Student: The target is a DUF4279 domain-containing protein from Stenotrophomonas: MSKILLNISLRVWHPALPHDSISDRIGLPERFAHTAGDARTSPSGSPLDGVYEGTYVSMQMVRKKTVELGDEIESCYSIIEVHADFIKSIVDTGGKVEFYVSAFLKDLGGFELDSLLLKRLADTGIGFAIELYPEEA

The starting design is a 64-residue minibinder: MTERERVGLVLNAMMRPAKTDKDLAKLQGRKPDLEGHMREILKYGYKNGVDPNDTADMVTRYLR

How does it sit on the target?

Tutor: All structures and binding effects here are computed, not measured. The binder lays helix 3 across the target's strands. Its N53 hydrogen-bonds to target S9 and S102, and its D57 to target Y56 and S58. Binder Y46 and P52 rest against target F104 and Y133, while binder D51 and D54 pair with target R63 and R31. Farther along the helix, R61 and Y62 reach the target's loops. Each step is compared with the parent, the best design so far.

Student: Tell me if M58A/T60R compromises binding.

Tutor: Yes, predicted binding is severely compromised. In the parent, binder M58 touches target F32 and P43, and binder T60 lies against target W13 and Y56. The variant cannot be placed reliably. Lost nonpolar contact or crowding by the long arginine could be responsible, but the edits aren't separated.

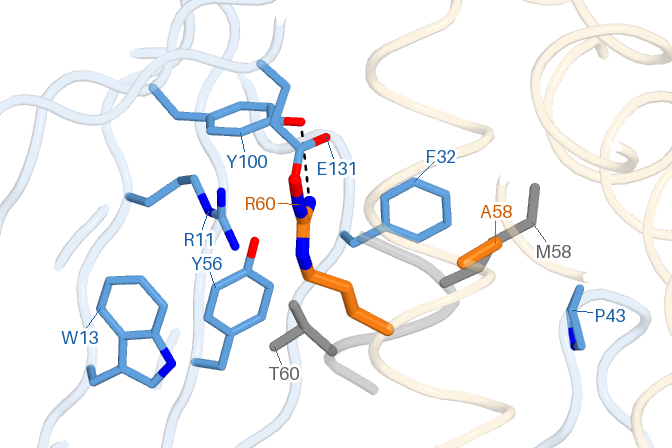
M58A/T60R is shown with old side chains in gray, new ones in orange, and target residues including W13, F32, P43 and Y56 in blue. Each close-up shows one of several predicted models, with close polar atoms joined by dashes; the discussion ignores those that don't recur across predictions.

Student: Is complex formation favoured or disfavoured by D57L/R61V?

Tutor: Strongly disfavoured in the prediction, with no dependable arrangement of the complex. Leucine cannot make binder D57's hydrogen bonds to target Y56 and S58, and valine lacks binder R61's reach toward target T41 and the nearby aromatic rings. Either change might explain the drop.

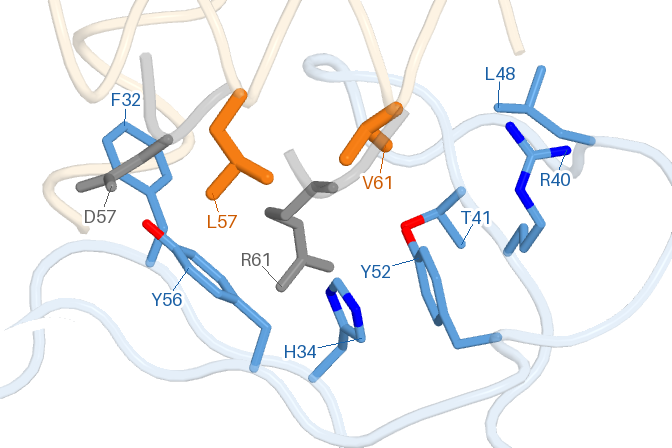
D57L/R61V is shown with target F32, H34, T41, Y52 and Y56.

Student: Is it true that A56L would leave binding unaffected?

Tutor: No, binding is expected to drop. Binder A56 sits against target Y100, and with leucine there the binder's placement becomes uncertain. I infer that the helix passes too close to that ring to accommodate much more than a methyl group.

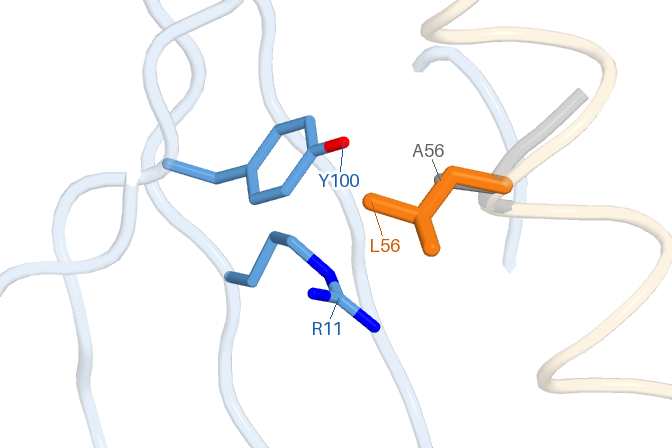
A56L is shown with target R11 and Y100.

Student: Tell me whether D54N/R64L weakens binding.

Tutor: No, predicted binding is about the same, and the parent stays. At binder position 54, a hydrogen bond replaces the salt bridge to target R31, and contact with target F32 persists, so a neutral polar group seems adequate. The binder's terminal R64 only grazes target Y52 and E53, and leucine finds no lasting partner.

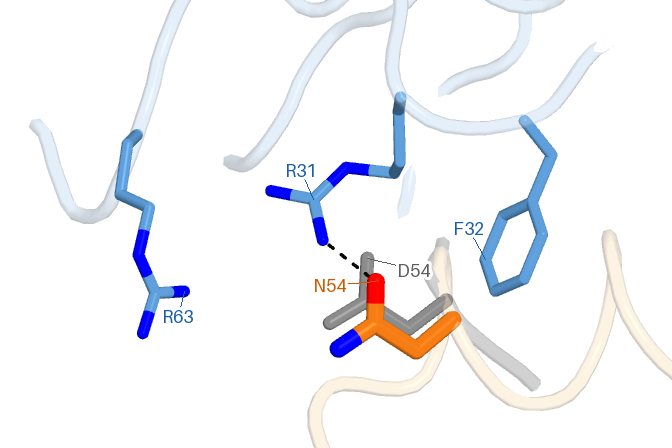
D54N is shown with target R31, F32 and R63.

Student: Does A56D/R64K favour or disfavour the complex?

Tutor: It heavily disfavours the modelled complex, leaving no trustworthy pose. Aspartate puts charge and extra bulk where the binder's alanine meets target Y100. That seems a likelier cause than the conservative swap at the loosely held terminus, though this pair cannot prove it.

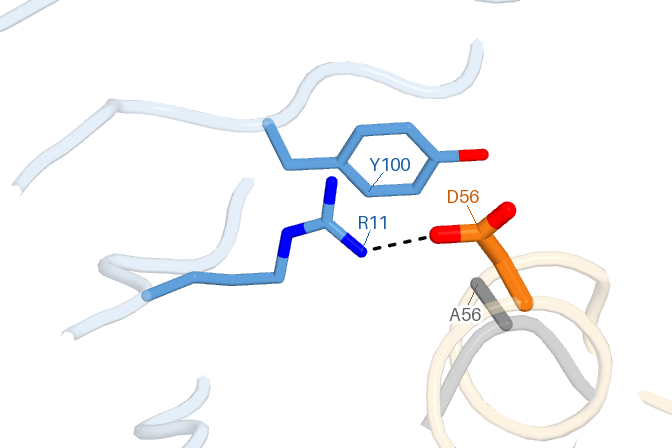
A56D is shown with target R11 and Y100.

Student: Would P52L/D57S leave binding unchanged?

Tutor: No, predicted binding falls sharply, and the new contacts can't be read with confidence. Binder P52 starts helix 3 with its compact ring against target F104 and Y133, a fit leucine may not reproduce. Serine may also be too short to reach target Y56 and S58 as binder D57 does.

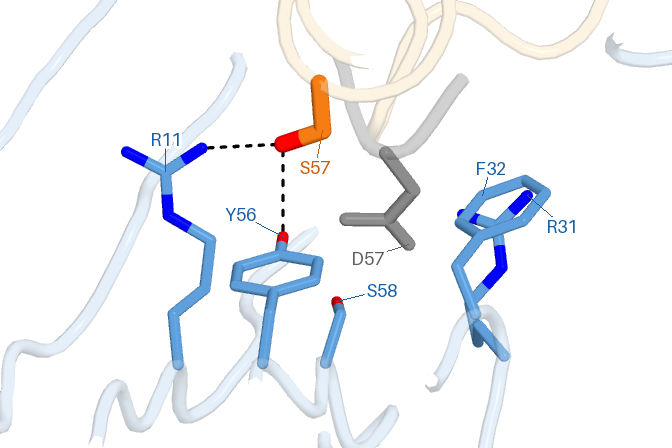
D57S is shown with target F32, Y56 and S58.

Student: Tell me if R61K compromises binding.

Tutor: No, computed binding is essentially intact, though the edit isn't kept. Lysine retains the hydrogen bond to target T41, trades arginine's aromatic neighbours for target T41, S42 and P43, and makes a backbone hydrogen bond with target Y52. Binder Y62 gains target S42, while binder D54, D57 and T60 lose some packing. The gains and losses may cancel.

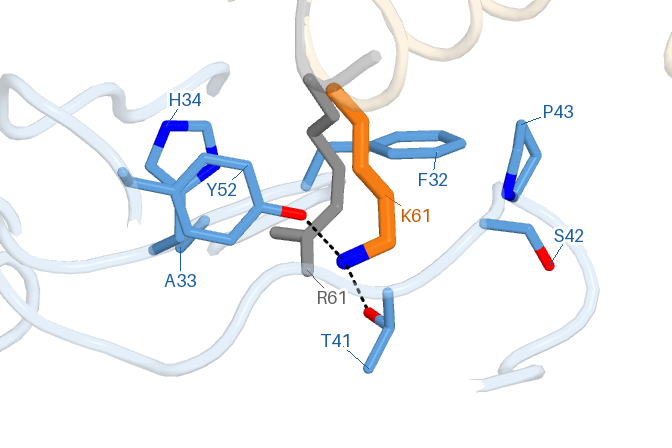
R61K is shown with target F32, H34, T41, S42, P43 and Y52.

Student: Is complex formation favoured or disfavoured by K43A?

Tutor: Neither, according to the prediction, so the starting design remains the parent. This position on binder helix 2 has no persistent contact with the target as lysine or alanine. Elsewhere, binder K19 comes near the similarly charged target R40, without an evident net cost.

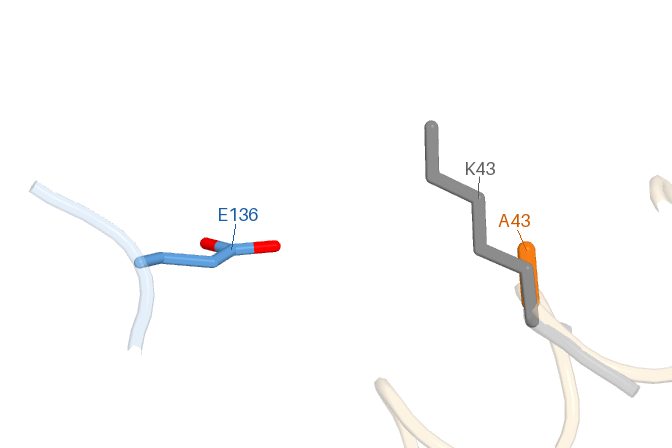
K43A is shown with target E136.

Student: Is it true that L9A/R61S would leave binding unaffected?

Tutor: No, predicted binding rises, and this variant becomes the parent. Position 9 on binder helix 1 doesn't engage the target before or after. Of arginine's partners, serine keeps only target F32, which binder D54 stops touching. Meanwhile, binder K47 gains a salt bridge to target E136, and binder R64 meets target W13. Smaller side chains may let the binder settle differently, but neither edit can take the credit alone.

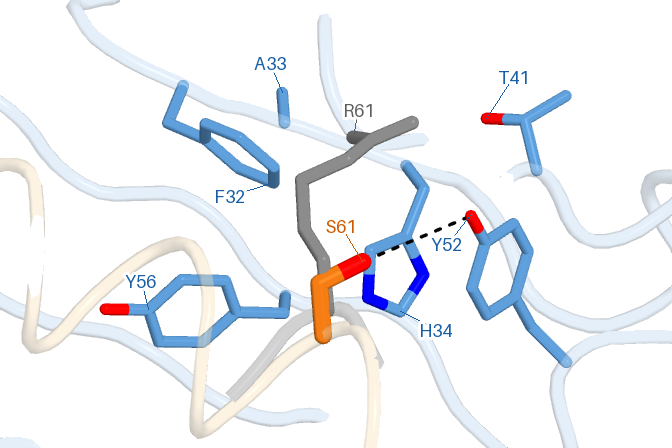
R61S is shown with target F32, H34, T41, Y52 and Y56.

Student: Tell me whether G8M impairs binding.

Tutor: It doesn't; it strengthens predicted binding and is carried forward. The glycine on binder helix 1 has no stable target contact, and methionine only brushes target P43, which hardly explains the gain. The effect may be indirect: binder K26 now forms a salt bridge with target E53, while binder R64 lies against target H34 and hydrogen-bonds to target E53, backbone to backbone.

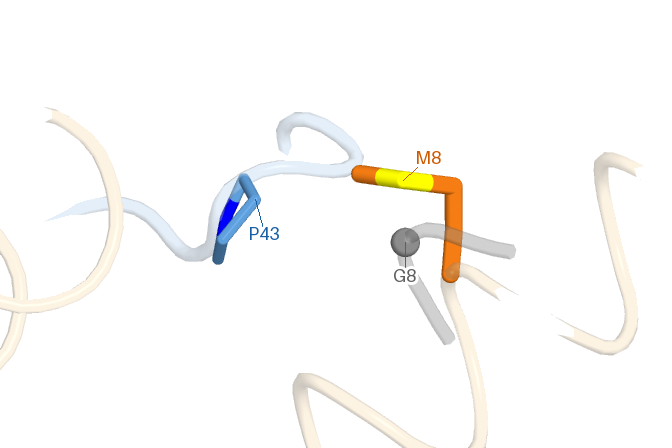
G8M is shown with target P43.

Student: Is the complex favoured or disfavoured by N53M?

Tutor: Greatly disfavoured, as modelled. In the parent, binder N53 touches target N7 and Y100 while hydrogen-bonding to target S9 and S102. Methionine spreads over target N7, I8, S9, R31 and Y100 but forfeits those bonds, and binder D51 loses its bond to target N7. Even with a new salt bridge from binder D57 to target R31, wider contact apparently cannot replace the amide's fit.

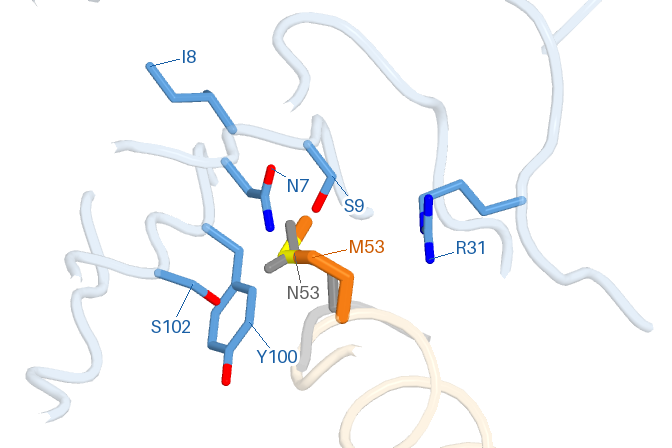
N53M is shown with target N7, I8, S9, R31, Y100 and S102.

Student: Would binding be unaffected by N53V?

Tutor: No, it is predicted to drop steeply. Valine touches target N7 and R31 but neither bonds to the serines nor reaches target Y100. Binder D57 also loses its packing against target Y56, and binder R64 lets go of target H34 and E53. Since a small nonpolar residue also fares badly, bulk alone is unlikely to be the problem.

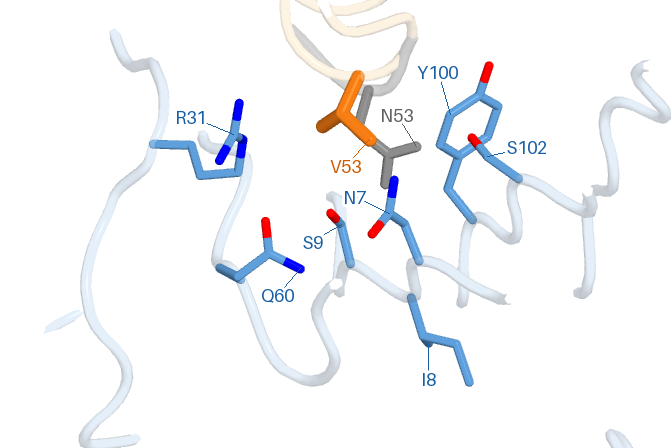
N53V is shown with target N7, S9, R31, Y100 and S102.

Student: Tell me if L42I compromises binding.

Tutor: Yes, computed binding is much weaker. Leucine on binder helix 2 lies against target E131, whereas isoleucine meets target Y133. Binder D54 gains a salt bridge to target R63, but binder R64 slips off target H34 and G54. Branching closer to the backbone may shift the binder, although these contacts don't fully explain so large a loss.

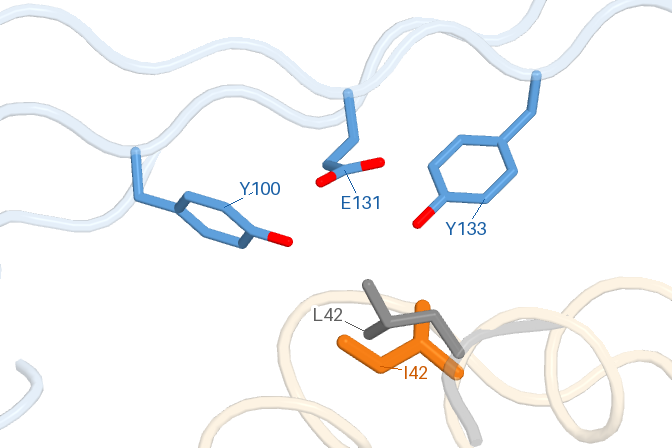
L42I is shown with target Y100, E131 and Y133.

Student: Does Y62Q favour or disfavour complex formation?

Tutor: It is predicted to disfavour it strongly. Binder Y62 lies against target P43 and L48 and makes a backbone hydrogen bond with target R40. Glutamine bonds to target R40 and the backbone of target T41, but gives up the ring's packing. Binder R64 also ends up near the positive target R11 and K96. This target loop seems to need a broad nonpolar surface against it.

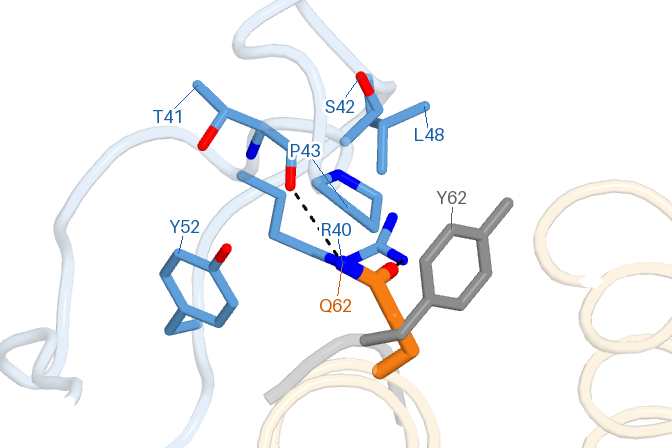
Y62Q is shown with target R40, T41, P43 and L48.

Student: Is it true that N53L would leave binding as it is?

Tutor: No, expected binding falls a long way. Leucine resembles asparagine in shape, keeps target N7 and Y100, and adds target R31, yet its side chain cannot hydrogen-bond to target S9 or S102. Binder M15 also loses target P43, and binder K26 loses target E53. A similar outline appears insufficient without the polar groups.

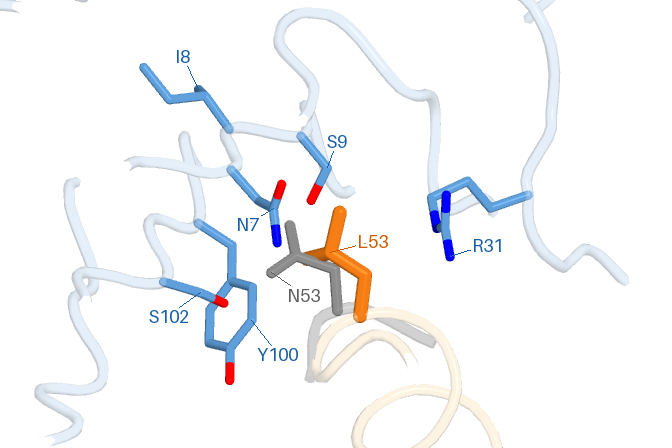
N53L is shown with target N7, S9, R31, Y100 and S102.

Student: Tell me whether N53E weakens binding.

Tutor: Yes, by a large predicted margin. Glutamate does hydrogen-bond to target S9 and S102, but it touches target R31 in place of Y100. Binder D51 pairs with target R31 and loses its bond to target N7, and binder K26 and D57 lose contacts too. Bonding to the serines is therefore not enough. The site probably needs asparagine's particular combination of length, neutrality and hydrogen bonding.

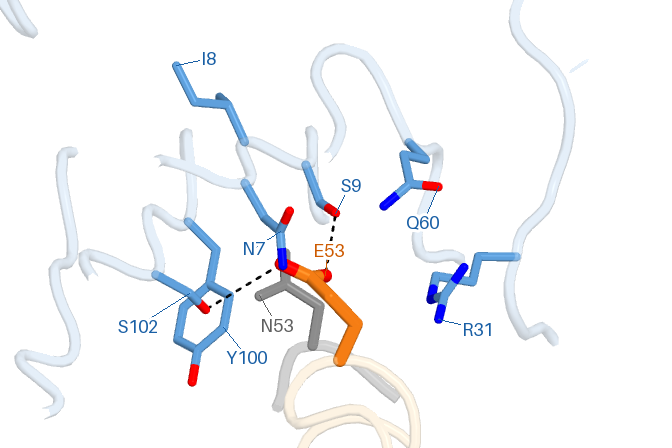
N53E is shown with target N7, S9, R31, Y100 and S102.

Student: Is complex formation favoured or disfavoured by P52Y/M58R?

Tutor: Strongly disfavoured in the calculation, which settles on no reliable placement. Tyrosine may be too large for the proline's spot against target F104 and Y133, and arginine brings charge to where binder M58 meets the nonpolar target P43. Their separate effects are unknown.

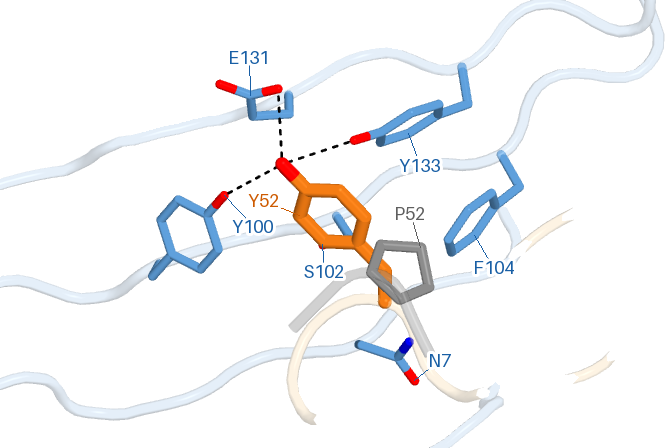
P52Y is shown with target F104, E131 and Y133.

Student: Would R64N leave binding unaffected?

Tutor: No, predicted binding rises, and the edit is kept. The parent's terminal arginine rests on target H34 and G54, with a backbone hydrogen bond to target E53. Asparagine nestles against target H34 and Y52, hydrogen-bonding to that histidine and to the backbone of target E53 and G54. A short amide seems well matched to these nearby polar groups.

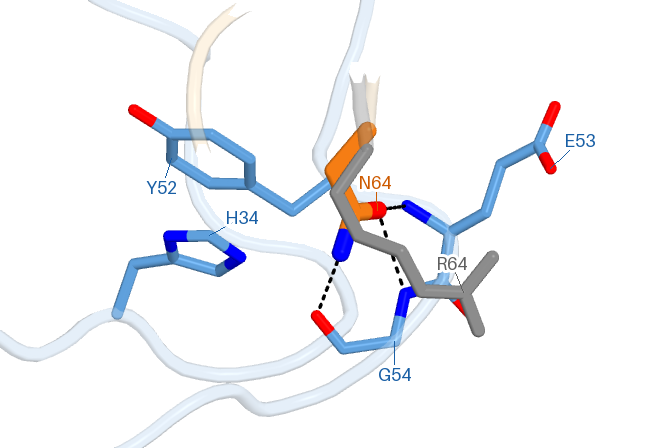
R64N is shown with target H34, Y52, E53 and G54.

Student: Which design ranks highest overall?

Tutor: The one carrying G8M/L9A/R61S/R64N. Its predicted binding is far better than the starting design's, and its interface is modelled with confidence. Its sequence is: MTERERVMAVLNAMMRPAKTDKDLAKLQGRKPDLEGHMREILKYGYKNGVDPNDTADMVTSYLN

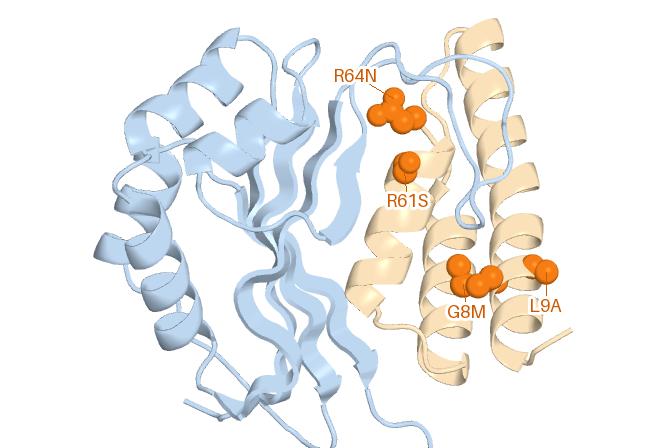
The final complex is shown with the target in pale blue, the binder in pale orange, and side chains that differ from the start as orange spheres.

Student: So what does this target want from a binder?

Tutor: The predictions favour a close polar fit between helix 3 and the target's strands. The clearest case is binder N53, facing target S9, S102 and Y100. Binder D57 bonds to target Y56 and S58, and binder P52, M58 and T60 supply packing, though evidence for these positions comes only from paired edits. Binder position 56 appears to need a small side chain, position 42 prefers leucine to isoleucine, and position 62 prefers tyrosine's ring against target P43 and L48.

Around that centre, binder Y46 covers target F104 and Y133, and binder K26, K47, D51 and D54 meet opposite charges, although the charge at 54 looks dispensable. Near target H34 and Y52, the best variant uses short hydrogen-bonding residues, binder S61 and N64. Its M8 seems to help indirectly.

The predictions argue against nonpolar residues or glutamate at binder position 53, against bulk and probably charge at 56, and against trading the ring at 62 for extra hydrogen bonds.